Client: What surface does the binder cover on this target, a rhodanese domain-containing protein from Bacteroidota?

Consultant: Mainly an acidic loop, with exposed backbone and a proline and phenylalanine among its carboxylates. Every structure and outcome we discuss is a computed prediction, and none is a measurement.

Client: The target sequence is: MNHNPSHHSNSPDITAAELHERLKAGEKLSIIDVREPIEFHTHNVGGENIPLGKLTQEPDELPFDEGEEIILICQAGLRSRTAQQILQQNGYTHTRNLKGGLLALRRLGG

The starting binder, a nanobody, is: EVQLVESGGGVVQPGGSLRLSCVASRITVSLAIMAWYRQTPGNQRDWLATIRRRGIIRYADSVKGRFTVSRDNAKNTVYLQMNSLRPEDTALYYCRDLRGDYWGQGTLVTVSS

Modelled complex:
């Protein structure tokens, strides 16, 4: 078990607390928001909006390298878990799902 | 500003070959994720191929085996070699920087007898 509290983790989930602190610090993050465009345009935290259906159809058009940390976001964390499985099946080895989605992040003021 | 300039398009007979070039400025192609697309009138741009930073290349099924992507880092250029061309390959061809979402203006390929 490898754990380093001063560095990012390889765990399959990222907590809202970790993401909030990294966004507040101005860290450049590779984020995929898998919600539909109207949801994204209403409110988002940046990144690329790639709806789950499009991600399933076109995984070869992603603007990310396979080993890059990719943070997957949706409203509650369920659609983004499906996206994570799709990306892992397509060779993206460092994917992290936002646990509790944007709902959890909003409760932290983010 | 990032600029992508496609060239090498033209008119060719079915079965022929063309090599397209995409010359980049203000980005380094070896550090970019570059892709080729094509568009016929009235349709969305269709993805053809992606070359990633480490040189991994993926192709759409419609062009696999006929089209080849390469890059020349010294010339900051990405190429699309198109062989065994068919009339349905007639289109405006674009290169794209996926990460920055920059597009070139396109180069026209016409495959006609």
């Amino acid at each position: 078990m490898n754990h380093n509290p001063s560095h990012h983790s390889n765990s399959p989930d990222i907590t809202a607390a970790e993401l909030h602190e990294r966004l507040k610090a101005g860290e450049k993050l590779s984020i995929i928001d898998v919600r539909e465009p109207i949801e994204f345009h209403t409110h988002n935290v940046g990144g690329e909006n790639i709806p789950l259906g499009k991600l399933t159809q076109e995984p070869d058009e992603l603007p990310f390298d396979e080993g890059e940390e990719i943070i997957l976001i949706c409203q509650a964390g369920l659609r983004s878990r499906t996206a994570q499985q799709i990306l892992q099946q397509n060779g993206y080895t460092h994917t992290r799902n936002l646990k509790g989605g944007l709902l959890a992040l909003r409760r932290l003021g983010g | 500003e990032v600029q992508l300039v496609e060239s090498g398009g033209g008119v060719v007979q079915p079965g022929g070959s063309l090599r397209l070039s995409c010359v980049a400025s203000r980005i380094t192609v070896s550090l970019a994720i570059m892709a080729w697309y094509r568009q016929t009138p009235g349709n969305q741009r269709d993805w053809l191929a992606t070359i990633r930073r480490r040189g991994i290349i993926r192709y759409a099924d419609s062009v696999k085996g006929r089209f080849t992507v390469s890059r020349d880092n010294a010339k900051n250029t990405v190429y699309l070699q198109m062989n065994s061309l068919r009339p349905e390959d007639t289109a405006l061809y674009y290169c794209r920087d996926l990460r920055g979402d920059y597009w070139g203006q396109g180069t026209l390929v016409t495959v006609s007898s």

Numbering runs sequentially along each chain, without an antibody scheme. In binder CDR2, Arg52 hydrogen-bonds to the target's Tyr92 and the backbone of Asp60, Leu62 and Phe64, and forms a salt bridge with Glu66. Does R52H weaken or strengthen the predicted association?

Consultant: It weakens it, and the variant has no reliable docked position. Histidine is shorter and mostly neutral, so it probably cannot serve that cluster of oxygen atoms.

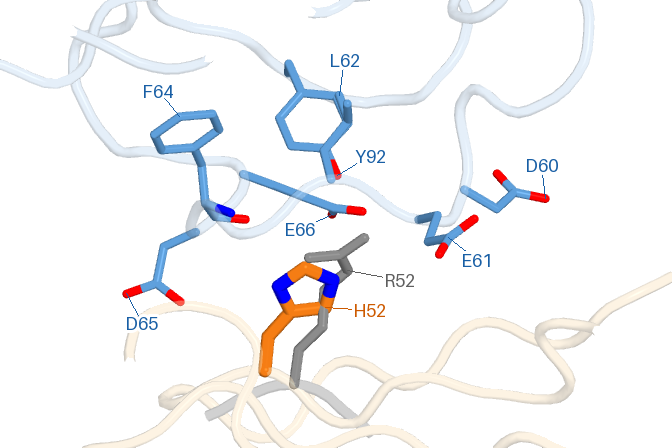
R52H beside target Asp60, Leu62, Phe64, Glu66 and Tyr92, with the old side chain gray, the new one orange and target residues blue. Dashes in these pictures mark polar contacts in a single prediction; only those that persist from model to model count as bonds in the text.

Client: Binder Arg58, also in CDR2, rests against target Asp60 and pairs with its charge. Does R58Y undermine what the starting design does well?

Consultant: Yes, the predictions say it does, and they leave the binding mode uncertain. Tyrosine can donate a hydrogen bond, but losing the salt bridge is the likely cost.

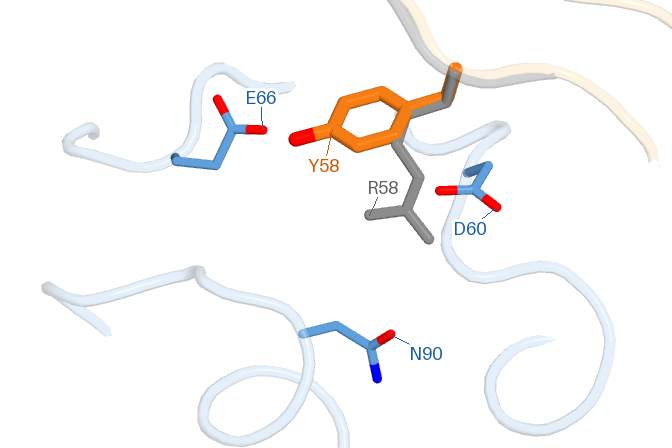
R58Y overlaid on the earlier pose, with target Asp60, Glu66 and Asn90.

Client: The binder's CDR2 Arg53 lies against target Asp65 in another salt bridge. What is the expected outcome of R53Y?

Consultant: Probably diminished binding, with no dependable arrangement of the complex. A neutral ring seems a poor partner for this aspartate.

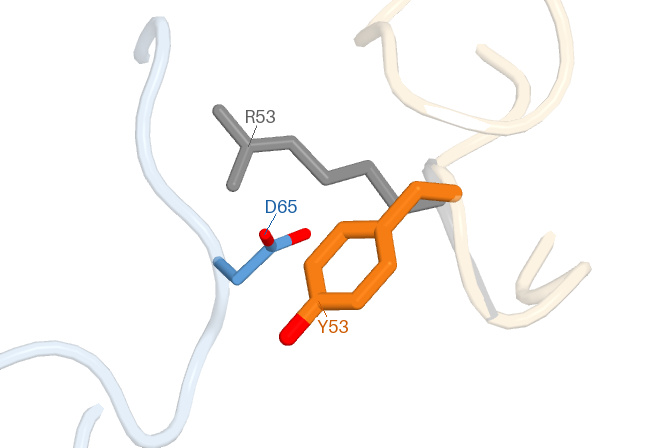
R53Y overlaid on the earlier pose, with target Asp65.

Client: In binder CDR3, Leu98 sits against target Glu61 and Pro63. Is L98F predicted to loosen or tighten the association?

Consultant: To loosen it, and the binder's placement becomes doubtful. Phenylalanine is also hydrophobic, but its broad, rigid ring may not fit where leucine does.

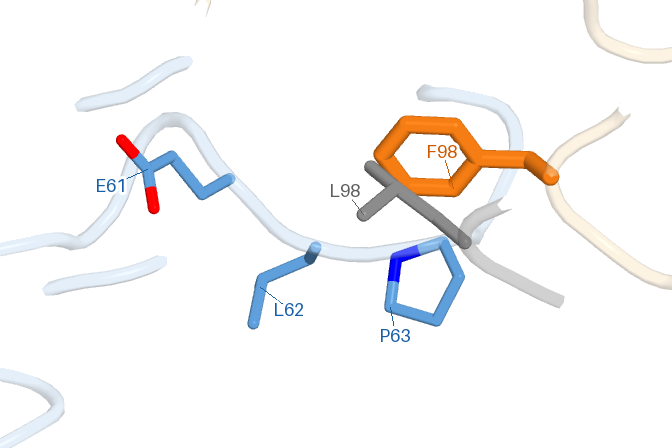
L98F with target Glu61, Leu62 and Pro63.

Client: L98G removes the side chain touching Glu61 and Pro63 altogether. Does that undercut the design?

Consultant: Yes, binding is predicted to suffer, again without a trustworthy pose. Glycine presumably gives up the packing and makes the loop more flexible.

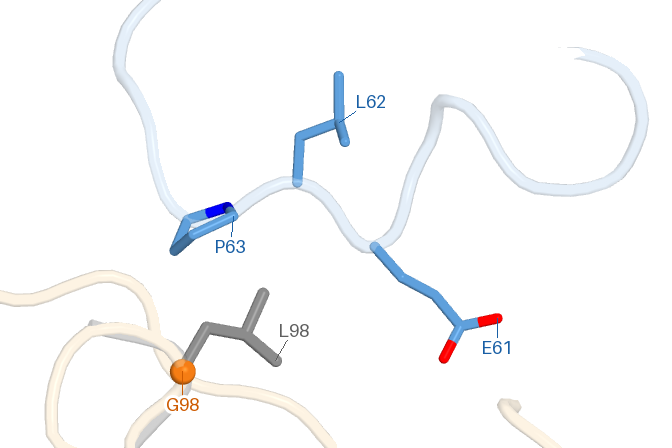
L98G overlaid on the earlier pose, with target Glu61, Leu62 and Pro63.

Client: Binder Ile56, in CDR2, only grazes target Glu66. What should we expect from I56T?

Consultant: Probably improved binding. Thr56 nestles against Glu66 and hydrogen-bonds to it, so a hydroxyl seems to suit this carboxylate better than a hydrocarbon. This variant becomes the current lead.

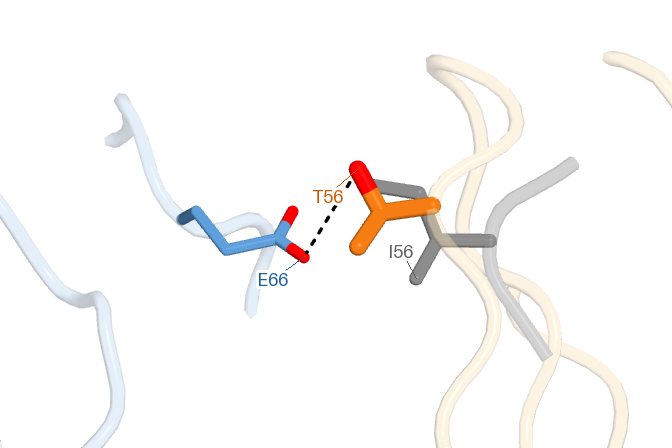
I56T with target Glu66.

Client: In binder CDR1, Ile33 leans on target Pro63 and Phe64. Does adding I33H weaken or strengthen the modelled association?

Consultant: It strengthens it. His33 keeps both contacts, reaches Asp65 and hydrogen-bonds to the Pro63 backbone. The binder's Arg54 now touches Asp65 and bonds to it through its own backbone, and Arg58 gains a salt bridge with Glu66. Thr56 loses its packing on Glu66, and binder Arg99 its salt bridge with target Glu68. A ring that can both pack and hydrogen-bond likely explains the net gain. The current lead now carries I33H/I56T.

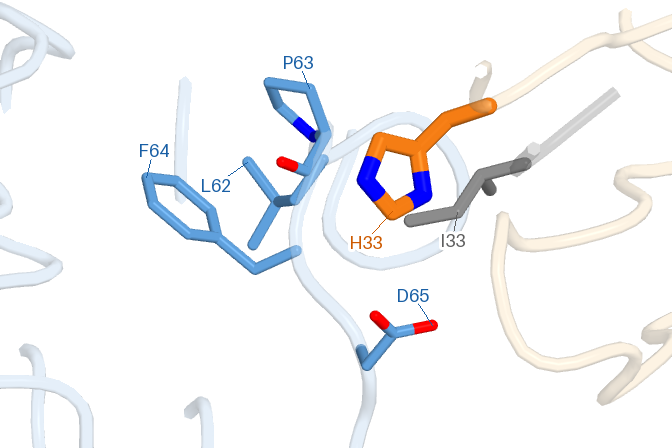
I33H with target Leu62, Pro63, Phe64 and Asp65.

Client: In this lead, binder Arg52 bonds to Tyr92 and the backbone of Asp60, Leu62 and Phe64, without the Glu66 salt bridge. Does R52W undermine the lead?

Consultant: Yes, severely in the predictions, and no convincing complex emerges. Tryptophan's bulky, neutral ring with a single donor probably cannot replace that network.

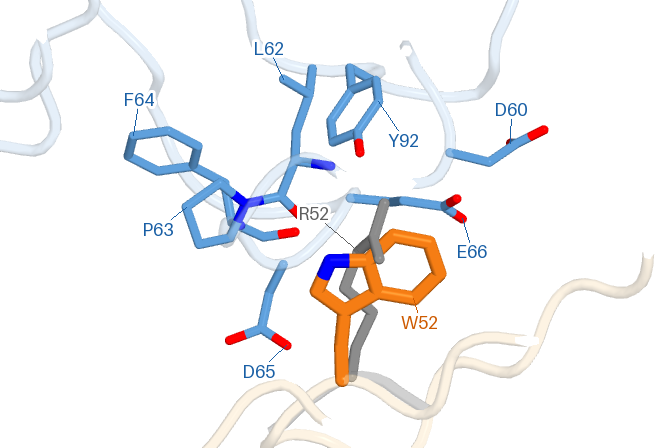
R52W overlaid on the earlier pose, with target Asp60, Leu62, Phe64 and Tyr92.

Client: Binder Arg58 now bridges both Asp60 and Glu66. What is the outlook for R58E?

Consultant: Probably greatly diminished binding, with the docking unresolved. Reversing the charge would turn two attractions into repulsions.

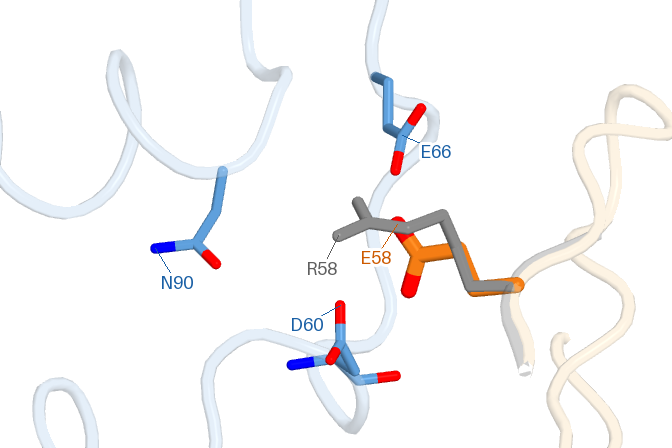
R58E overlaid on the earlier pose, with target Asp60, Glu66 and Asn90.

Client: The binder's CDR3 Arg99 pairs with target Glu48, touches Pro63 and bonds to its backbone. Does R99S weaken or strengthen the predicted association?

Consultant: It does neither. Ser99 merely brushes Pro63, and the contacts don't explain why so much can go at no apparent cost. The current lead keeps Arg99.

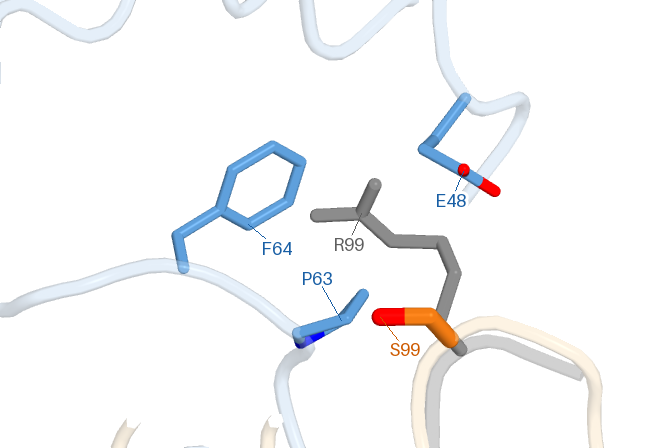
R99S with target Glu48, Pro63 and Phe64.

Client: Back at binder Arg52, with its bonds to the loop backbone and Tyr92, does R52T compromise the lead?

Consultant: Yes, predicted binding falls sharply and the binder has no settled position. Threonine is polar, but probably too short to reach those partners, and it lacks the charge.

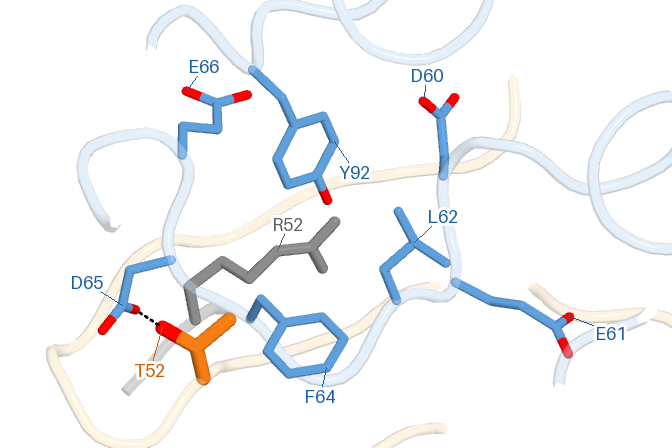
R52T with target Asp60, Leu62, Phe64 and Tyr92.

Client: Binder Leu98 now rests on Glu61 alone. What is the expected result of L98I?

Consultant: Probably diminished binding. Ile98 sits on Pro63 instead. Binder Arg52 regains its Glu66 salt bridge and Arg99 meets Phe64, but His33 leaves Asp65 and binder Thr50 loses its bond to the Asp60 backbone. Branching nearer the main chain may shift how the binder sits.

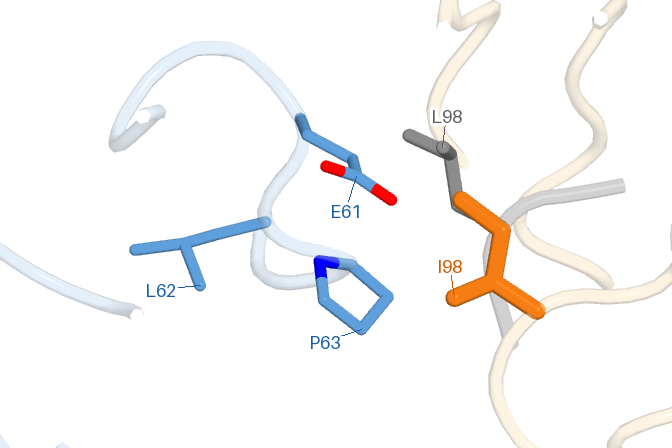
L98I with target Glu61, Leu62 and Pro63.

Client: Take R52K, at the binder arginine that bonds to Tyr92 and the backbone of Asp60, Leu62 and Phe64. Is the predicted association weaker or stronger?

Consultant: Much stronger. Lys52 gives up the Asp60 bond, keeps the other three, and lies along Glu66 in a salt bridge. Binder Thr56 packs against Glu66 again, and Arg58 against Tyr92. Unlike histidine, tryptophan or threonine, lysine retains both reach and charge, and its compact tip may fit better than arginine's. The current lead becomes I33H/R52K/I56T.

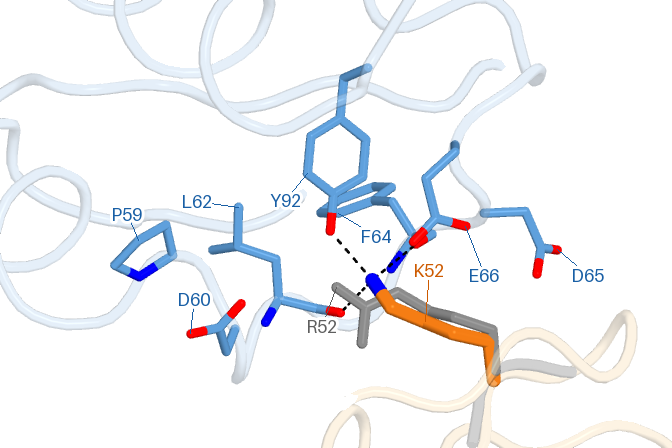
R52K with target Asp60, Leu62, Phe64, Glu66 and Tyr92.

Client: Binder Thr56 touches Glu66 and hydrogen-bonds to it. Does T56S undermine the current lead?

Consultant: No, it is predicted to build on it. Ser56 keeps the hydrogen bond without the packing, while Lys52 loses its Glu66 salt bridge. The contacts don't explain the gain, though they suggest that the hydroxyl is what counts at position 56. Serine carries forward.

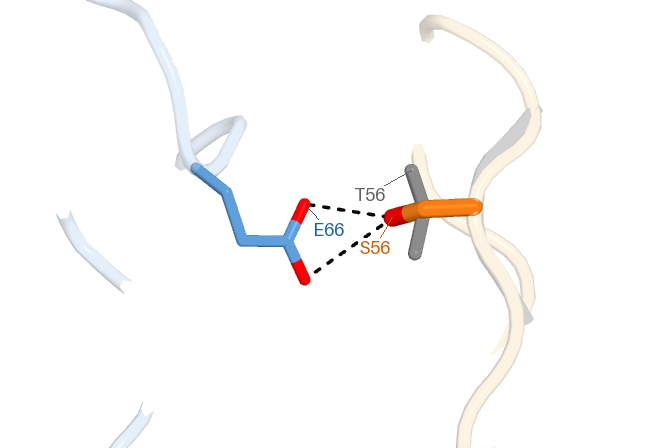
T56S with target Glu66.

Client: Binder Arg58 now pairs with Asp60 and Glu66, lies against Asp60 and Tyr92, and bonds to the target's Asn90 backbone. What is expected of R58Y in this setting?

Consultant: Probably far poorer binding, with no credible pose. The drop is larger than in the starting design, perhaps because the arginine now has more partners to lose.

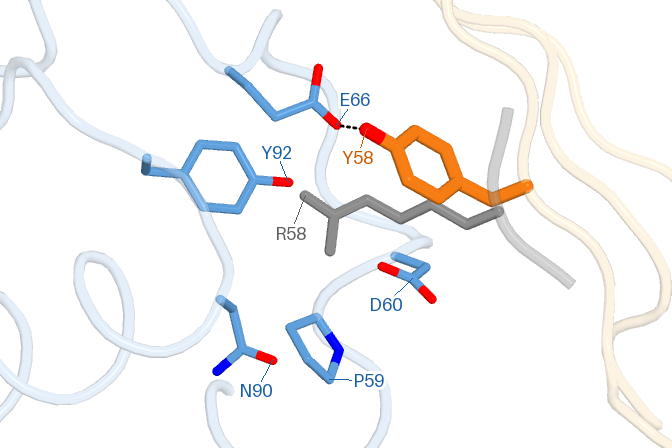
R58Y with target Asp60, Glu66, Asn90 and Tyr92.

Client: Binder Leu98 still contacts Glu61. With Lys52 and Ser56 present, does L98I weaken or strengthen the modelled association?

Consultant: It weakens it. Ile98 again moves to Pro63, Arg99 meets Phe64, and Lys52 pairs with Glu66. However, His33 loses Asp65, Thr50 its Asp60 backbone bond and Lys52 its Leu62 backbone bond. The recurring pattern suggests that leucine's particular shape helps seat the binder.

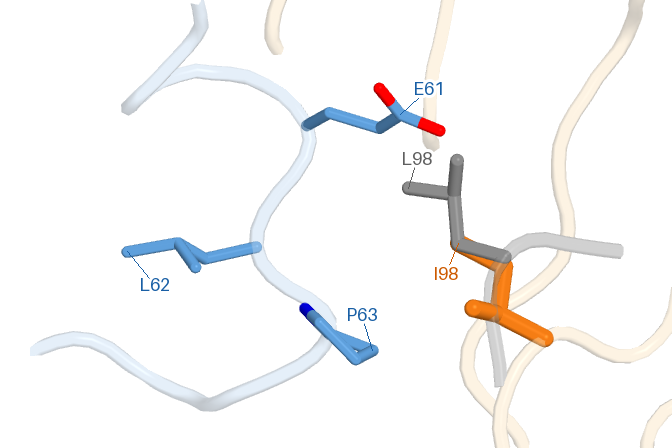
L98I with target Glu61, Leu62 and Pro63.

Client: Binder Arg53 still lies against Asp65 and pairs with it. Does R53P erode what the current lead does well?

Consultant: Yes, the predicted loss is large. Pro53 hardly reaches Asp65. Lys52 gains the Glu66 salt bridge but loses its Leu62 backbone bond, and His33 loses both its Pro63 backbone bond and its Asp65 contact. As with tyrosine, the missing charge probably matters, and proline may also distort CDR2.

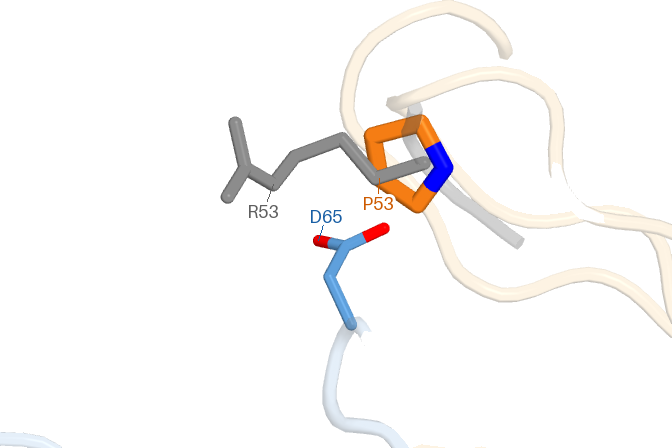
R53P with target Asp65.

Client: Which design comes out best overall?

Consultant: The one carrying I33H/R52K/I56S, predicted to bind far better than the start, with a confidently modelled interface. Its sequence is: EVQLVESGGGVVQPGGSLRLSCVASRITVSLAHMAWYRQTPGNQRDWLATIKRRGSIRYADSVKGRFTVSRDNAKNTVYLQMNSLRPEDTALYYCRDLRGDYWGQGTLVTVSS

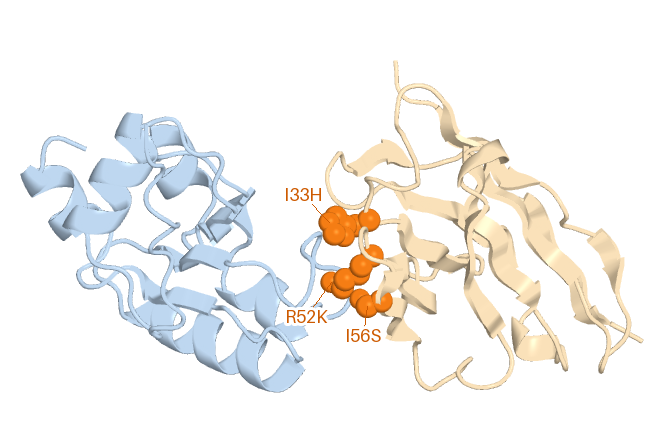
The whole final complex, with the target pale blue, the binder pale orange and side chains that differ from the start as orange spheres.

Client: So what does this target want from a binder?

Consultant: The predictions favor long, positive side chains in CDR2, facing the target loop from Asp60 to Glu66. Binder position 52 does best with lysine, which reaches the loop backbone and Tyr92. Arginines at 53 and 58 serve Asp65 and the Asp60 and Glu66 pair, respectively.

Around these, they favor histidine at 33 to pack and hydrogen-bond at Pro63, a small hydroxyl at 56 for Glu66, and leucine at 98 against Glu61. Binder Tyr37, Trp47, Thr50 and Arg96 also contact Asp60 or Glu61, though no replacement tests them, while position 99 tolerates serine.

They disfavor rings or a short side chain at 52, loss of positive charge at 53 or 58, and a bulkier, absent or differently branched side chain at 98. An extra salt bridge is no guarantee either: the one from position 52 to Glu66 appears in both better and worse variants, and the best design does without it.